Interviewer: How does a nanobody grip a largely helical surface where exposed hydrophobic side chains lie among serines and charged residues? The target is a carrier domain-containing protein from Desulfosarcina, possibly just one domain of it.

Target: MREEEIDRIVLEMLGQVAPEAPLGGIVANLPFRDQFEFDSVDFLSFILKLESQTGLKISEMDYPRLASLAGCRSYLNRA

Starting nanobody: QVQLQESGGGLVQTGGSLRLSCKASGRIAGRAGMAWSRQAPGKQREFVASINNSGSKTYYSGSVKGRFTVSRDNAKETVYLQMNDLKPEDSAVYYCAALDGFFGDDDDPFRLYWGRGTQVTVSS

The two are predicted to dock like this:
């Protein structure tokens, strides 16, 4: 997956589960939950939407890596 | 211990309705956010809908929004998926999922639970 496509997909999915999130101002290295309201169901929904959109099967052992934009870039770049 | 059991699937005509149930047991009953996903043969698994622990917050994929409604009854430890205006494209095995815990919590680490699935077949 191309890096510019990763950001577009991740931000789109975040916007669907956290519509109040300030998508233009997300700090890449901080967890989403430290930047805006983002509870466990938001996170589950986000992960499942990423799987649907990318076709990847995301191991639950990797979920902590997907809790920030930088982590999502790192994980999805290797796919 | 922790188990998720889907039920309510079946064969239905296009335009029809079905109500799926997911009974959660064990320590996650009534406390976990829940989601529905589906998978048709030869296709990737697809997010359908999700609901938080209290039922106050719901999400839908674009393909089902306006036709499907997720709800929960915590006294019965059950999450429901009401599926209206069904289309052949909705035919799939429907799975419920629960996420217990949250990342970064060493005392309550992530645990993802999946049910075994229930088949929905929509005939044209």
């Amino acid at each position: 997956m191309r890096e510019e496509e990763i950001d577009r997909i991740v931000l789109e999915m975040l916007g669907q589960v956290a519509p109040e999130a300030p998508l233009g101002g997300i700090v890449a290295n901080l967890p989403f939950r430290d930047q805006f309201e983002f509870d466990s169901v938001d996170f589950l929904s986000f992960i499942l939407k990423l799987e649907s959109q990318t076709g990847l099967k995301i191991s639950e052992m990797d979920y902590p890596r997907l809790a920030s934009l930088a982590g999502c870039r790192s994980y999805l770049n290797r796919a | 211990q922790v188990q998720l059991q889907e039920s309510g699937g079946g064969l239905v005509q296009t335009g029809g309705s079905l109500r799926l149930s997911c009974k959660a047991s064990g320590r996650i009953a009534g406390r976990a956010g829940m989601a529905w996903s589906r998978q048709a043969p030869g296709k990737q698994r697809e997010f359908v809908a999700s609901i938080n622990n209290s039922g106050s917050k719901t999400y839908y994929s674009g393909s089902v929004k306006g036709r499907f409604t997720v709800s929960r009854d915590n006294a019965k430890e059950t999450v429901y998926l009401q599926m209206n205006d069904l289309k052949p494209e909705d035919s799939a095995v429907y799975y419920c999922a629960a996420l217990d815990g949250f990342f970064g919590d060493d005392d309550d680490p992530f645990r993802l639970y999946w049910g075994r699935g229930t088949q929905v077949t929509v005939s044209s």

Designer: It has to cover nonpolar surface without stranding polar groups away from water or a partner. All the structures and binding effects I describe are computed predictions, not measurements. Numbering runs sequentially along each chain, with no antibody scheme.

Interviewer: What happens with S50D and Y59E in CDR2?

Designer: Binder Ser50 hydrogen-bonds to target Ser45, and binder Tyr59 to target Asp42 and the Val17 backbone. Predicted binding is weaker for this mutant. No reliable pose emerges, but adding acids near an aspartate may cause repulsion.

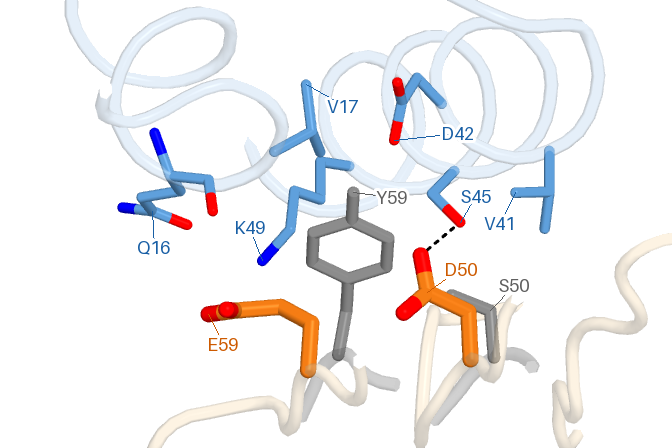
S50D and Y59E near target Val17, Asp42 and Ser45, with old side chains gray, new ones orange and target residues blue. Here and below, any dashes link polar atoms that lie close in one sampled model; the text goes by what most predictions agree on, which may be fewer bonds.

Interviewer: And G33P in CDR1?

Designer: The glycine only grazes target Val41. With proline, predicted binding is much stronger, making this the best design so far. The ring rests against target Ser40, Val41 and Leu44, probably filling space while stiffening the loop.

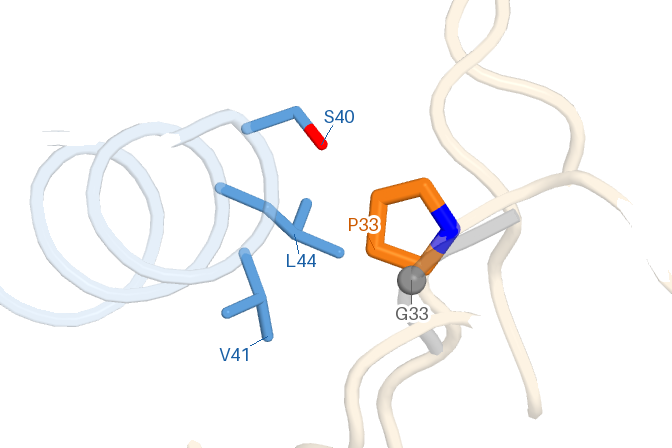
G33P beside target Ser40, Val41 and Leu44.

Interviewer: Suppose we add N52M and Y59V?

Designer: Binder Asn52 touches target Val41, while the tyrosine now lies against target Val17, Val41, Asp42 and Ser45. Predicted binding hardly changes, so neither mutation stays. Methionine keeps the Val41 contact and valine reaches only Ser45, suggesting that the tyrosine's hydrogen bonds are dispensable.

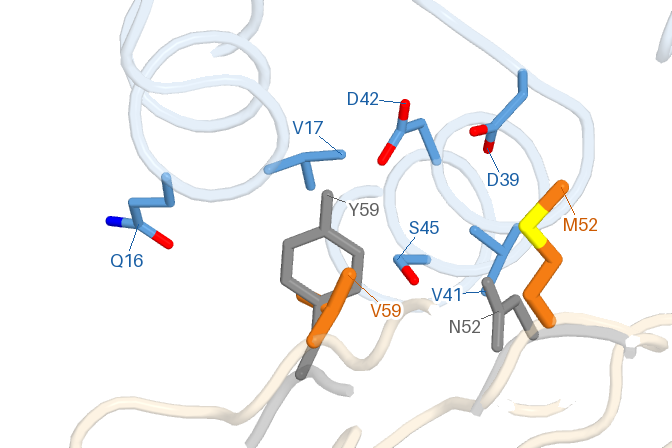
N52M and Y59V near target Val41, Asp42 and Ser45.

Interviewer: What about S50L alone?

Designer: That removes the hydroxyl bonded to target Ser45, and predicted binding becomes much weaker. Leucine meets target Val41, Leu44 and Ser45, but the nanobody shifts and its Ala35 loses target Leu44. The spot seems too tight for it.

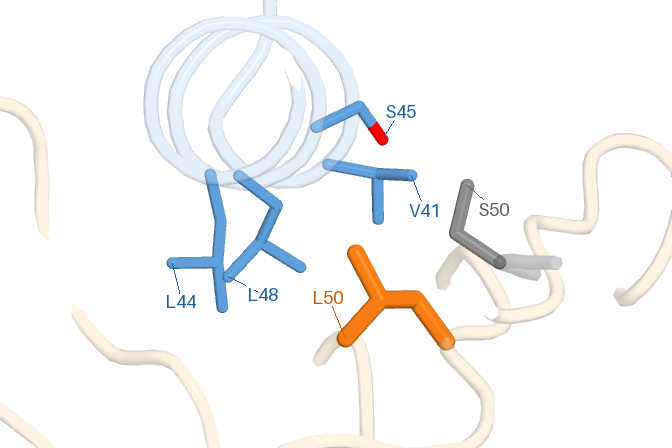
S50L among target Val41, Leu44 and Ser45.

Interviewer: In CDR3, how do D105N and L112Y fare?

Designer: Binder Asp105 skims target Arg33, while binder Leu112 rests on target Tyr63 and hydrogen-bonds through its backbone to Glu60. The pair gives much weaker predicted binding, with no dependable pose. The tyrosine may be too bulky, but I cannot separate the two mutations.

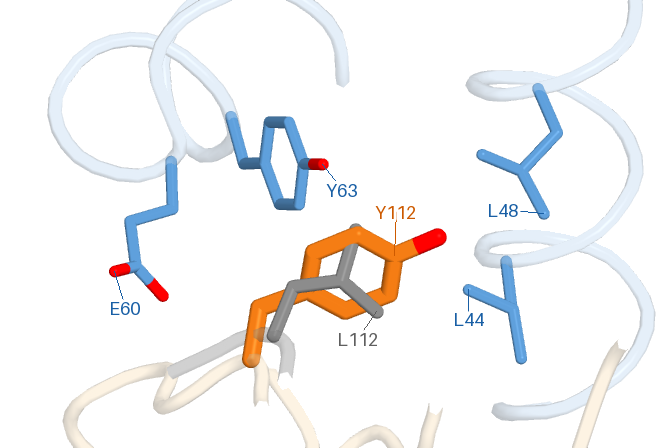
L112Y near target Glu60 and Tyr63.

Interviewer: And P33N with L99F?

Designer: The proline covers target Ser40, Val41 and Leu44, and binder Leu99 touches target Leu44 and Tyr63. Predicted binding is far weaker. Asparagine hydrogen-bonds to Ser40 but leaves Leu44, while phenylalanine trades Tyr63 for Ser40 and Val41. Lost rigidity, crowding or both could be responsible.

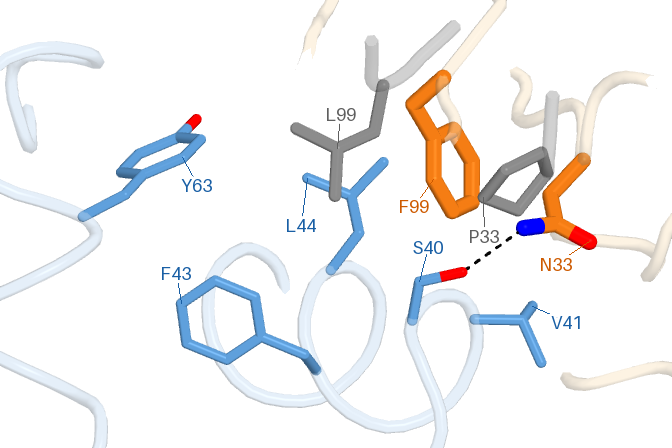
P33N and L99F beside target Ser40, Val41 and Leu44.

Interviewer: What do L99G and D105T do?

Designer: They remove that same leucine from target Leu44 and Tyr63, and the aspartate from beside target Arg33. Predicted binding stays about level, and neither is kept. The new residues make almost no contact, but binder Leu112 picks up target Leu44, perhaps compensating.

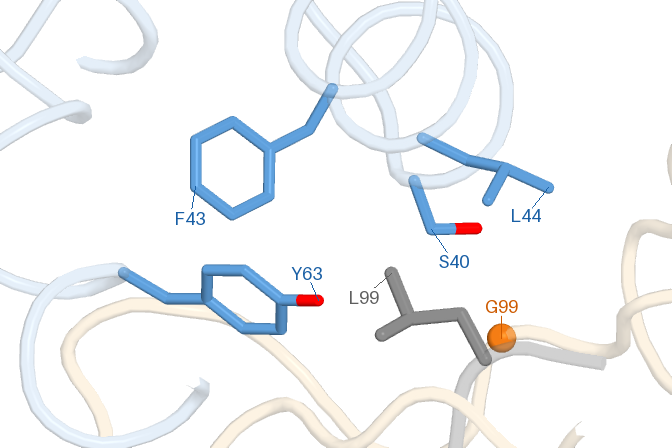
L99G near target Leu44 and Tyr63.

Interviewer: How about F102Y with F110I?

Designer: In the best design so far, binder Phe102 has no lasting contact, and Phe110 lies on target Phe43, Tyr63 and Pro64. This mutant shows stronger predicted binding, so both mutations carry forward. The tyrosine hydrogen-bonds to the backbone of target Phe38 and touches Asp39, Ser40 and Phe43, while isoleucine retains Tyr63 and Pro64. Either the new anchor or a less crowded loop could help.

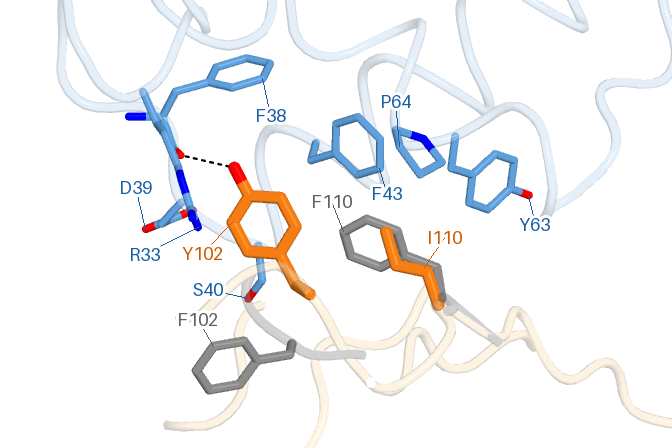
F102Y and F110I near target Phe38, Phe43, Tyr63 and Pro64.

Interviewer: Back in CDR2, what about Y59I?

Designer: The tyrosine hydrogen-bonds to target Val17 and Asp42 and also touches Val41 and Ser45. Predicted binding is stronger with isoleucine, which joins the design. It contacts just Val41 and Ser45, where a compact hydrophobic group may fit better. The shorter valine, in its double mutant, misses Val41.

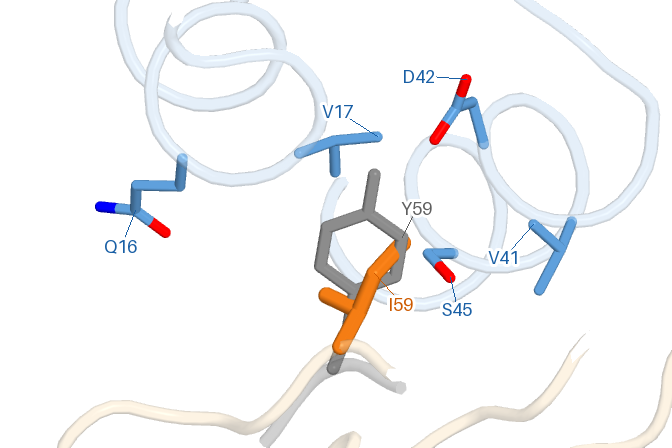
Y59I beside target Val17, Val41, Asp42 and Ser45.

Interviewer: And L99Y?

Designer: The leucine still bridges target Leu44 and Tyr63. Here predicted binding turns much weaker. The new ring contacts target Ser40 and Leu44, while binder Tyr102 loses target Phe38, Asp39 and Ser40. Alongside the phenylalanine and glycine mutants, this suggests that excess bulk matters more here than lost contact.

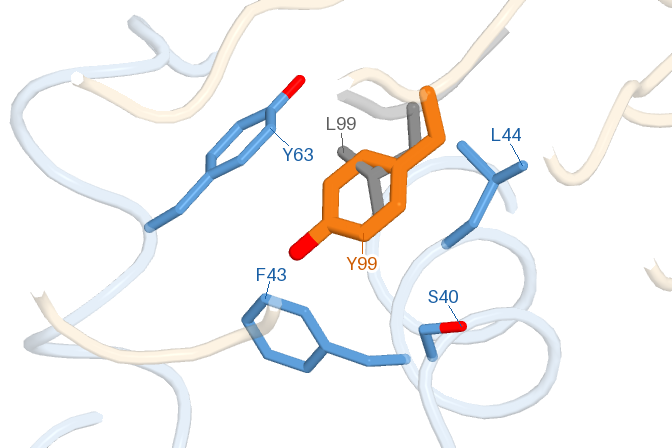
L99Y near target Ser40, Leu44 and Tyr63.

Interviewer: What does F103G do?

Designer: Binder Phe103 spreads over target Arg33, Phe43, Tyr63, Pro64 and Ala67, and its backbone hydrogen-bonds to Arg33. Predicted binding is essentially unchanged, and phenylalanine stays. Glycine merely brushes Arg33, so the contacts don't explain this tolerance.

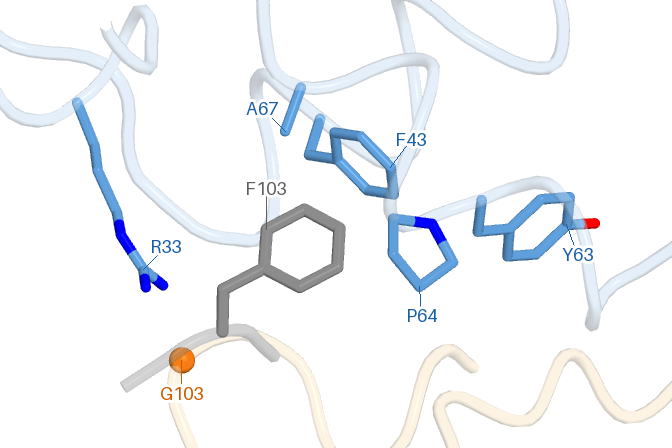
F103G near target Arg33, Phe43 and Pro64.

Interviewer: And F103I?

Designer: It replaces the same broadly contacting ring, with no appreciable change in predicted binding, and isn't kept. Isoleucine preserves the backbone bond and touches target Arg33 and Phe43. Apparently the ring contributes less than its contacts imply.

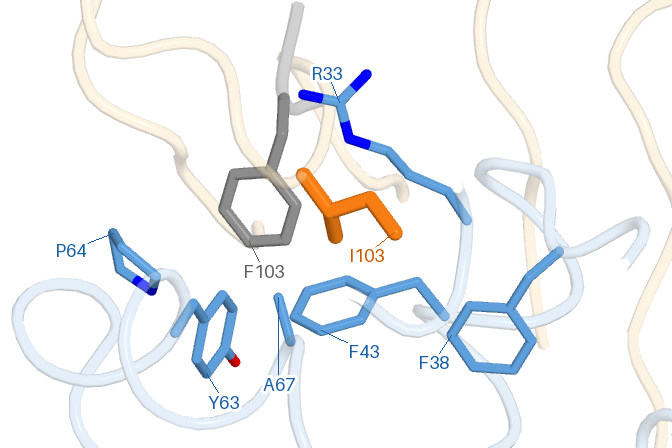
F103I beside target Arg33 and Phe43.

Interviewer: What if P33G and I110F restore two starting residues?

Designer: The proline currently touches target Ser40 and Val41, and the isoleucine target Tyr63. Reverting both makes predicted binding weaker. Glycine scarcely reaches Val41, phenylalanine covers target Tyr63 and Pro64, and binder Lys57 loses its salt bridge to target Asp39. Given the earlier single mutant, losing proline probably contributes.

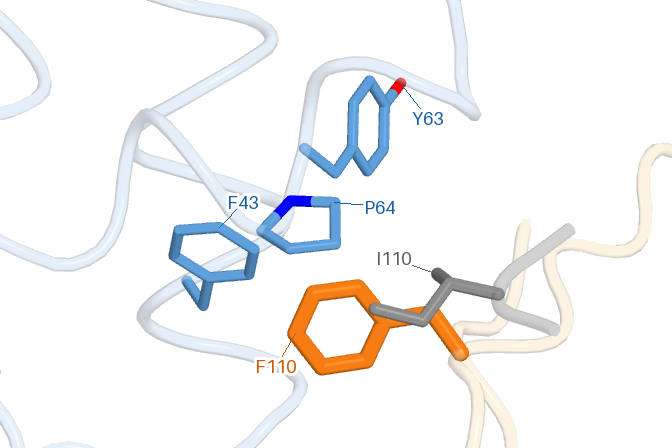
I110F near target Phe43, Tyr63 and Pro64.

Interviewer: How do Y102D and L112E compare?

Designer: The tyrosine holds target Phe38, Asp39, Ser40 and Phe43, and the leucine lies against target Glu60 and Tyr63. Predicted binding comes out far weaker. Aspartate forms a salt bridge with target Arg33 and glutamate hydrogen-bonds to Tyr63, but binder Phe103 loses contacts. The new bonds may not repay the cost of stripping water from acids near target Asp39 and Glu60.

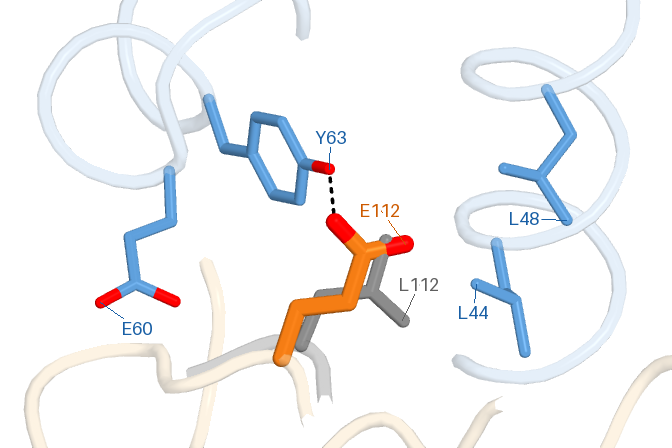
L112E beside target Glu60 and Tyr63.

Interviewer: What about R111V?

Designer: Binder Arg111 makes only glancing contact with target Glu60. With valine, predicted binding is much weaker, and no trustworthy pose appears. Direct contacts don't account for that; arginine might support the loop's shape or offer longer-range attraction.

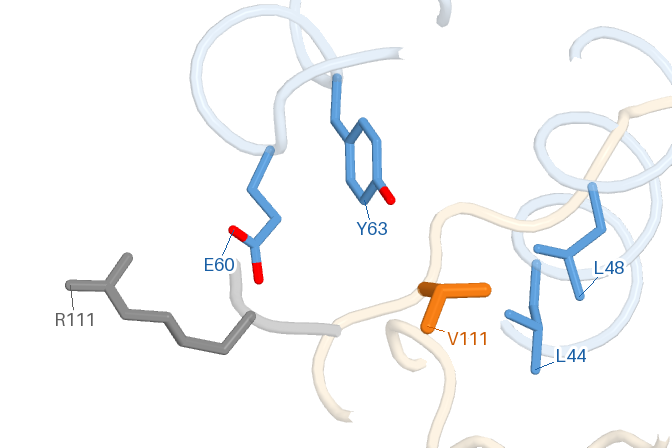
R111V laid onto the earlier design's pose, near target Glu60 and Tyr63.

Interviewer: And Y102F?

Designer: The tyrosine bonds to the target's Phe38 backbone and touches Asp39, Ser40 and Phe43. Without its hydroxyl, predicted binding is about the same, so tyrosine remains. Phenylalanine still meets Ser40 and Phe43. The hydrogen bond looks optional, hinting that F110I matters more in the earlier pair.

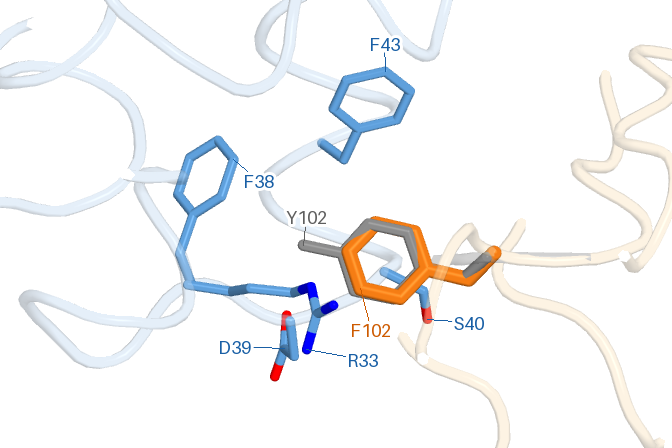
Y102F beside target Phe38, Ser40 and Phe43.

Interviewer: Which design is best overall?

Designer: The one carrying G33P, Y59I, F102Y and F110I. Its predicted binding is much stronger than the starting nanobody's, and its interface is modelled with confidence.

Final sequence: QVQLQESGGGLVQTGGSLRLSCKASGRIAGRAPMAWSRQAPGKQREFVASINNSGSKTIYSGSVKGRFTVSRDNAKETVYLQMNDLKPEDSAVYYCAALDGYFGDDDDPIRLYWGRGTQVTVSS

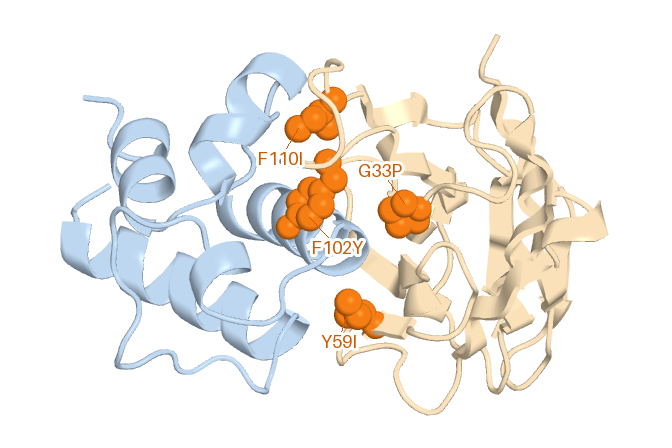
The final complex, with the target pale blue, the binder pale orange and side chains that differ from the start as orange spheres.

Interviewer: So what does this target want from a binder?

Designer: The predictions favor compact nonpolar side chains around target Val41, Leu44 and Tyr63: binder Pro33 and Ile59 most clearly, alongside Leu99, Leu112 and probably Ile110. They also favor keeping the small, polar Ser50 opposite target Ser45, and retaining binder Arg111. Either tyrosine or phenylalanine serves at binder position 102, while 103 tolerates smaller residues.

Binder Phe47 and Trp114 cover target Leu48, and binder Lys57 pairs with target Asp39 and Asp42, though no mutant tests them. The predictions argue against bulk at binder position 50, aromatic rings at 99, and paired acids at 50 and 59 or at 102 and 112, near the target's own carboxylates.